Target, a HIT family protein from Endozoicomonas: MFNHEPEGYPCPFCRILNSETEKKAEVLFETNSVFVCMPIHHKPASGPSLLIIPKQHVENIYDMDDSLLAELISLGKKMALAVKAAWKADGITLIQNNEPAGSQDVWHFHLHIKCRREGDNFWKAPMQRTAQALRKEWIDSFRRFMTGQSTPPVEDEA

Starting minibinder: MREEVKKELEELFDKMEKLLEAAGYDELSDEDYEEFEKLYYEIKKLLIDYLKEQGDYKSAAILEDHEGSPTLVGGAYYLKYFYKKLFEN

The predicted pose of the binder on its target:
């Protein structure tokens, strides 16, 4: 039974961090230990969502350091408030998946912050690829919102 | 039939991997994304059908219910998990 990543796994989240170009394109917010990015799919009636991801490659919640977990969930609260304000969500759903039976498909811990809207049929609605232009628009608007929150990005570590 | 299904899956996975490698495991153009999706669903169907044929209805149901990954690589490697379950170890 495979409950772990395969040898040579090309982790998509780690690859973002290893490229200056990808960091500029993908990272929406970060601390020393954690970063935020946007997935490539969405549910049209619900709107955009965010991913909160430890910079350290940790596969699942079982291997997660407790203090890093606490930081992640605290940032999850901040991101939930930001999503509500930036995209006027009616509610927020947080999801973290572990192992294939738990719907984990990227072998690197990630916490979803899902925008919700009344009547979005979230649990049955199909996922759809986010068109590149729309995704860029959502990323840009979120970055502008975060700048207005007086919480600066981690600029001096670049 | 096992060897035939295995070979077909390997060919499809190779095509999918080549698309991802060419893009540096990043964003695909709209055209390449359509090709990726076509391969993704073709592989998924073959895996589900063969899991059922082998009596692994629980794995087939898990894969059938999976909506999609937040990344292209996540989708590809999720399918590979079921391939390995069928043909390796």
């Amino acid at each position: 039974m495979f409950n772990h990543e395969p040898e040579g796994y090309p982790c998509p989240f780690c690859r973002i961090l290893n490229s200056e170009t990808e960091k500029k394109a993908e990272v929406l917010f970060e601390t020393n230990s954690v970063f935020v990015c946007m997935p490539i799919h969405h549910k049209p009636a619900s709107g955009p969502s965010l991913l909160i991801i430890p910079k350290q490659h940790v596969e699942n919640i079982y291997d997660m350091d407790d203090s890093l977990l606490a930081e992640l969930i605290s940032l999850g609260k901040k991101m939930a408030l930001a999503v509500k304000a930036a995209w006027k969500a009616d509610g927020i759903t947080l999801i973290q998946n572990n192992e294939p039976a738990g719907s984990q498909d990227v072998w690197h811990f990630h916490l979803h912050i899902k925008c919700r809207r009344e009547g979005d049929n979230f649990w049955k609605a199909p996922m759809q690829r986010t068109a590149q232009a729309l995704r860029k628009e959502w990323i840009d608007s979120f970055r502008r919102f975060m700048t207005g929150q007086s919480t600066p990005p981690v600029e001096d570590e670049a | 039939m096992r060897e035939e299904v295995k070979k077909e899956l390997e060919e499809l996975f190779d095509k999918m991997e080549k698309l991802l490698e060419a893009a540096g495991y990043d964003e695909l153009s709209d055209e390449d994304y359509e090709e990726f999706e076509k391969l993704y669903y073709e592989i998924k169907k073959l895996l589900i059908d063969y899991l059922k044929e082998q009596g692994d209805y629980k794995s087939a149901a898990i894969l059938e219910d999976h909506e999609g990954s937040p990344t292209l690589v996540g989708g590809a490697y999720y399918l590979k998990y079921f391939y390995k379950k069928l043909f390796e170890n």

All structures and binding effects below were predicted, not measured, and are best read as informed guesses.

## Round 1: P70D

Here is what P70D did to the starting binder: it left predicted affinity about unchanged. The proline, in the loop before helix 4, had rested against target P39, L51 and V106. Aspartate kept the first two and the backbone hydrogen bond to target I40, but brought a negative charge near target D105. Binder E67 also lost its salt bridge to target K43. The preserved backbone bond may explain the tolerance. The starting design remained the template for the next mutation.

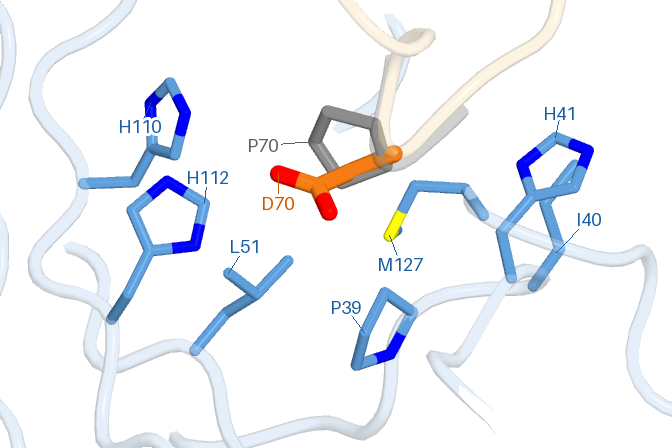
P70D, with the old side chain in gray, the new one in orange and target residues, including P39, I40 and L51, in blue. In every panel, a dashed line is a polar contact in that particular model; the text goes by what most predictions agree on, which may be fewer bonds.

## Round 2: Y25W

In the model, Y25W made the binder less sticky toward the target. This loop tyrosine had touched both target P10 and R15, whereas tryptophan kept only P10. Binder L28 gained a backbone hydrogen bond to target R129, but the larger ring apparently fitted less well. Y25 stayed.

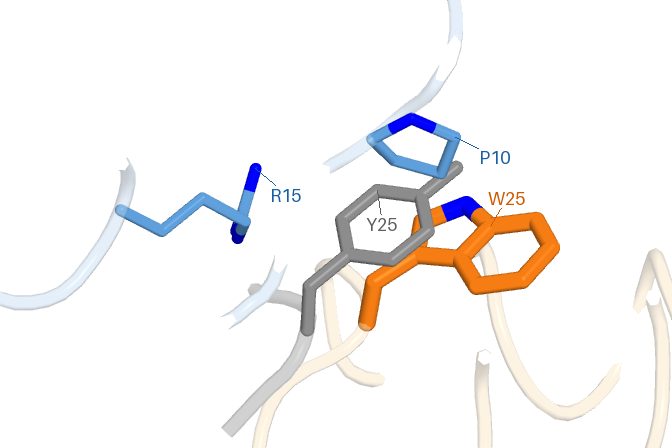
Y25W with target P10 and R15.

## Round 3: K84R

Relative to the template, K84R strengthened the predicted association. Lysine, in helix 4, had contacted only target F2. Arginine kept F2, reached P6 and hydrogen-bonded to the backbone of target M1, F2 and H4. Its guanidinium group can donate hydrogen bonds in several directions, which probably suited the carbonyls of this terminal loop. Binder Y81 and K85 also gained contacts there. K84R entered the template.

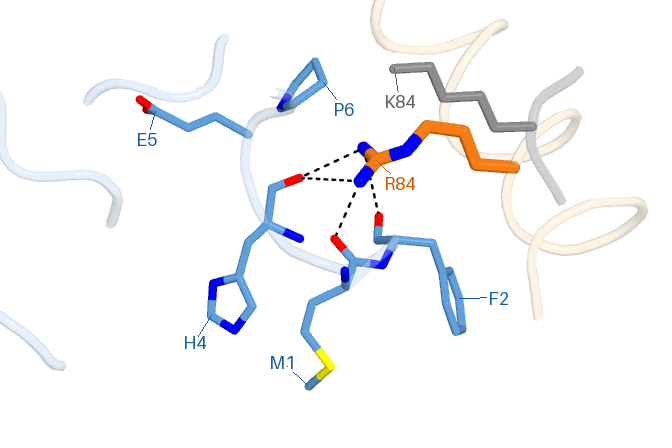
K84R with target M1, F2, H4, E5 and P6.

## Round 4: D26V/S29R

The pair D26V/S29R kept predicted affinity roughly where it was. Neither original residue, both in the loop before helix 2, had a firm hold on the target. Valine found target I16 and K23, while arginine made no lasting contact. Hydrogen bonds from binder G24, L28 and Y33 disappeared, perhaps offsetting the new packing. Neither mutation was kept.

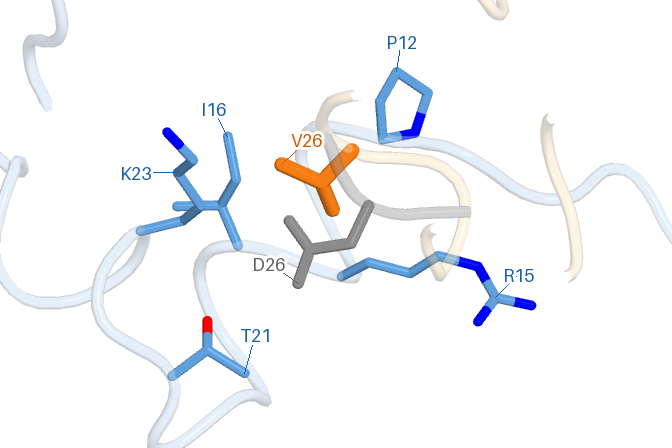
D26V with target R15, I16 and K23.

## Round 5: D26T/Y77E

D26T/Y77E rendered the modelled binder far less sticky. Threonine gained a contact with target E22. In helix 4, Y77 had lain against target P6, Y9 and P10; glutamate lost P6, and binder Y25, V73 and Y78 each lost a contact too. A carboxylate is a poor substitute for an aromatic face among prolines, so Y77E was the likelier cause, though it was not tested alone. The template stood.

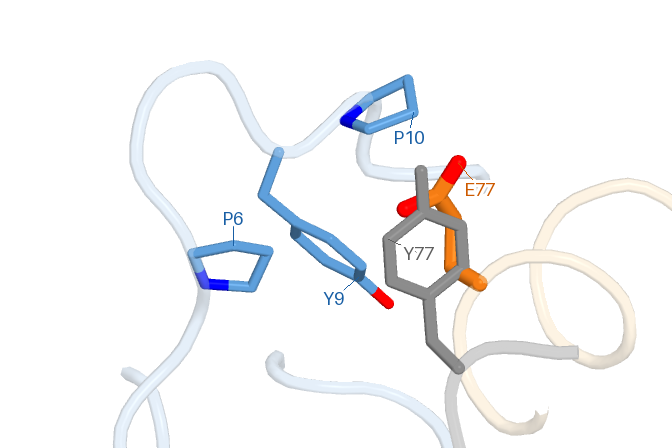
Y77E with target P6, Y9 and P10.

## Round 6: Y77W

Compared with the template, Y77W weakened the predicted association. Tryptophan met the same target residues as tyrosine, P6, Y9 and P10, so the contacts did not explain the loss. Aromatic character alone was evidently insufficient, and ring shape may have mattered. Tyrosine was retained.

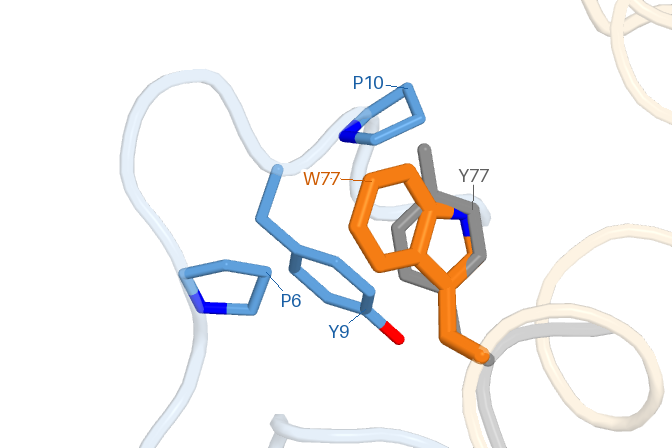
Y77W with target P6, Y9 and P10.

## Round 7: E27Q/Y77S

Here is what E27Q/Y77S did: it lowered predicted affinity sharply. Loop residue E27 had only grazed target R129 and Q132, and glutamine formed no persistent contact. Serine gave up the tyrosine's packing against target P6, Y9 and P10, merely brushing Y9, D105 and W107. Losing the ring seemed the larger change, consistent with round 5, but again it was not isolated. Both mutations were discarded.

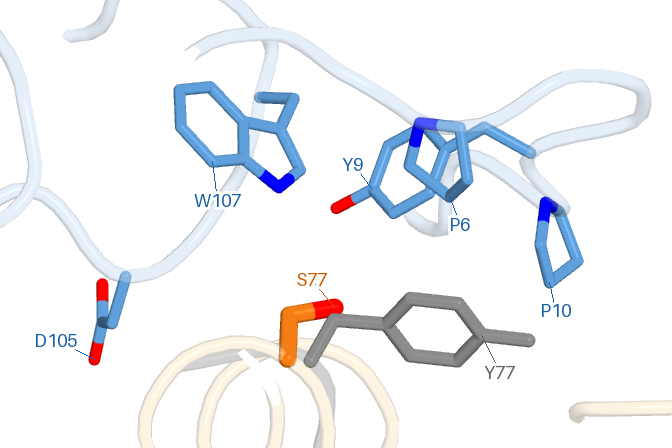
Y77S with target P6, Y9, P10, D105 and W107.

## Round 8: L28I

With L28I, the binder was predicted to be less sticky. This loop position kept its backbone hydrogen bond to target R129 and added one to Q132. However, the binder shifted on the target, with S69 gaining a backbone bond to target M127 and G24 losing its bond to target R15. Isoleucine branches closer to the backbone than leucine, which may have strained the loop. L28 stayed.

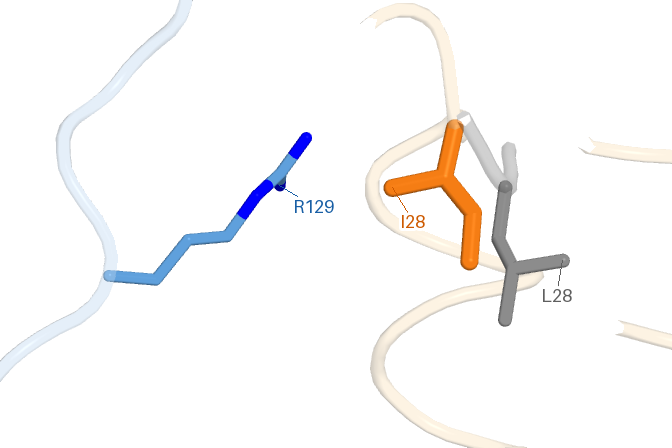
L28I with target R129.

## Round 9: G68L

Against the template, G68L strengthened the computed association. Glycine, in the loop before helix 4, had scarcely reached target D105. Leucine settled against target H41 and M127, and neighboring binder S69 regained its hydrogen bond and packing with target D105. The hydrophobic side chain probably filled unused space and steadied the loop. G68L was carried forward.

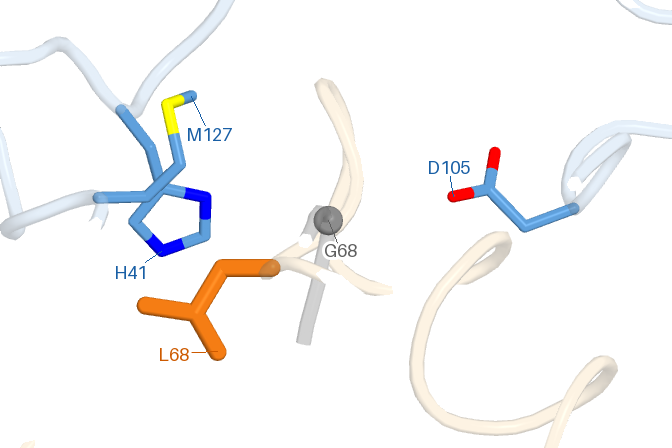
G68L with target H41, D105 and M127.

## Round 10: P70D/R84Y

The effect of P70D/R84Y was to lower predicted affinity. Aspartate again sat near the like charge of target D105, and it lacked the proline's contact with target H112. Tyrosine at 84 kept target F2 but lost P6 and the hydrogen bond to the H4 backbone. The E67 salt bridge to target K43 also broke. P70D had been neutral alone, which pointed toward R84Y, although that test used an earlier template. Neither was adopted.

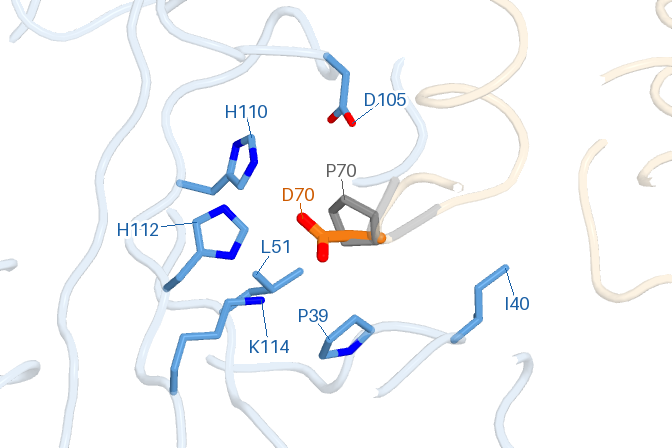
P70D with target P39, I40, L51, D105 and H112.

## Round 11: Y25Q/P70Q

Y25Q/P70Q left the modelled binder less sticky toward the target. Q25 lost the ring's contact with target P10 and only skimmed R15. Q70 preserved the proline's contacts, but nearby binder E67 traded target K43 for P126 and M127, and L68 lost target M127. Either the missing ring or the rearranged loop could have been responsible. The template was unchanged.

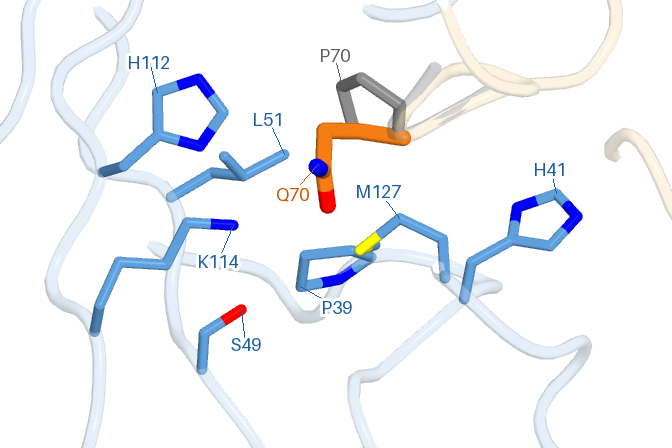
P70Q with target P39, H41, L51, H112 and M127.

## Round 12: Y33Q/T71Y

Relative to the template, Y33Q/T71Y greatly weakened the predicted association. In helix 2, Y33 had hydrogen-bonded to target H41 and leaned on R129; glutamine managed only a faint touch of R129. At loop position 71, tyrosine kept target P12 and F13 and extended to P39 and L51, while binder L68 lost target H41. Crowding at 71, the loss of Y33, or both may have outweighed the added contacts. Both mutations were dropped.

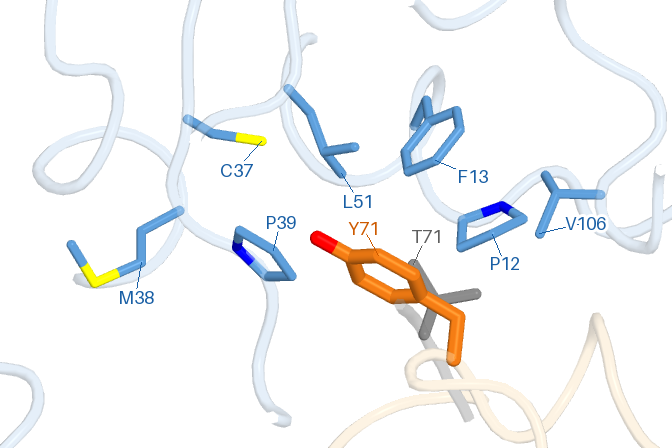
T71Y with target P12, F13, P39 and L51.

## Round 13: D26G/H66K

Here is what D26G/H66K did to the binder: it raised predicted affinity. In the loop after helix 3, lysine replaced the histidine's hydrogen bond to target D105 with a salt bridge and also reached target S103. Glycine removed a negative charge from beside target E22, and its neighbors formed new hydrogen bonds, Y25 through its backbone to target R15 and E27 to target Q132. Both changes made electrostatic sense, but their shares could not be separated. Both joined the template.

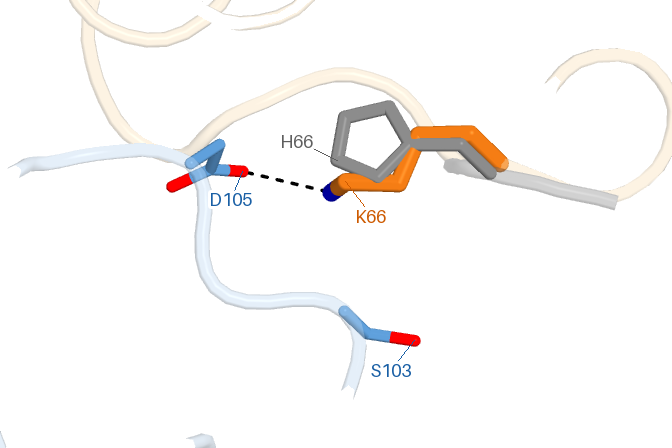
H66K with target S103 and D105.

## Round 14: G26N

In the prediction, G26N made the binder less sticky. Asparagine added a hydrogen bond to target R15, which glycine had hardly reached, so the contacts did not account for the decline. The loop may have benefited from glycine's backbone freedom. G26 was kept.

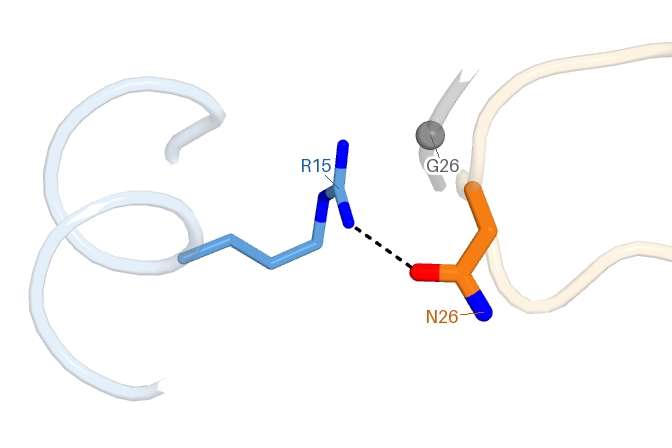
G26N with target R15.

## Round 15: Y78F

Compared with the template, Y78F did not appreciably alter the predicted association. Phenylalanine preserved this helix 4 residue's packing against target P100, Q104 and D105, but could not hydrogen-bond to the P100 backbone. Binder R84 also lost its bond to target M1. The hydroxyl at 78 thus appeared dispensable, though the template kept tyrosine.

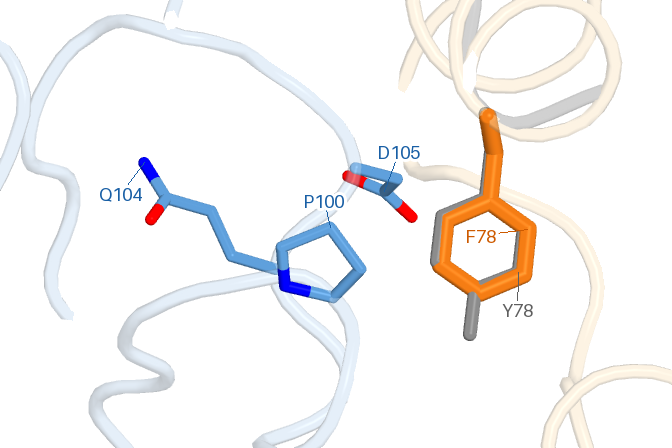
Y78F with target P100, Q104 and D105.

## Round 16: T71L

T71L lowered predicted affinity by a large margin. Threonine had nestled against target P12 and F13, whereas leucine held no stable target contact, and binder R84 lost target P6. Together with round 12, this suggested that the site suited a compact side chain. T71 was retained.

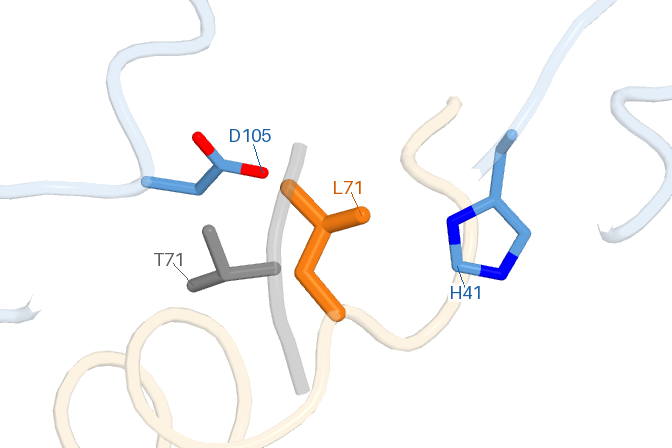
T71L with target H41 and D105, showing the old binder laid onto the new pose.

## What the predictions favor

The best design was the round 13 template, carrying D26G/H66K/G68L/K84R. It was predicted to bind far better than the starting design, with a confidently modelled interface.

Final sequence: MREEVKKELEELFDKMEKLLEAAGYGELSDEDYEEFEKLYYEIKKLLIDYLKEQGDYKSAAILEDKELSPTLVGGAYYLKYFYRKLFEN

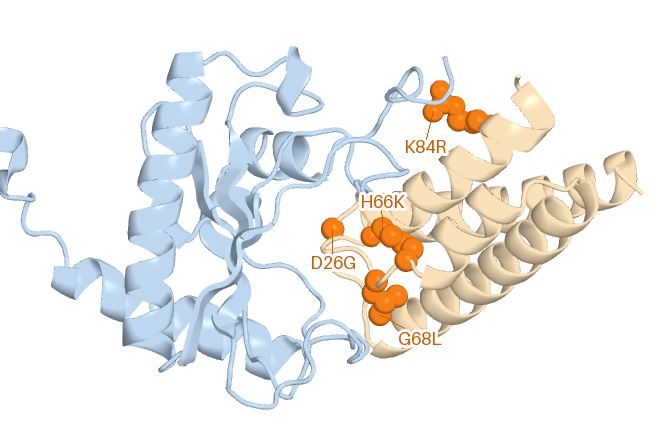
The final complex, with the target in pale blue, the binder in pale orange and side chains that differ from the start as orange spheres.

Along binder helix 4, the predictions favored tyrosine at 77 against target P6, Y9 and P10, and arginine at 84 to bond with the target's N-terminal backbone. Either tyrosine or phenylalanine served at 78, against target P100, Q104 and D105.

In the preceding loop, they favored a hydrophobic leucine at 68 against target H41 and M127, and a compact threonine at 71 against target P12 and F13. Position 70 kept its backbone bond to target I40 with every side chain tried, although none improved on proline. Lysine at 66 beside target D105 and glycine at 26 were favored as a pair. Y25 against target P10 and L28 near target R129 were best left alone, as perhaps was Y33 beside target H41.

The changes to avoid were larger side chains at 71, tryptophan at 25 or 77, isoleucine at 28, asparagine at 26 and, on evidence from paired mutations, small or acidic residues at 77. Extra contacts did not by themselves improve predicted binding; the target seemed to want side chains that complemented its surface without displacing their neighbors.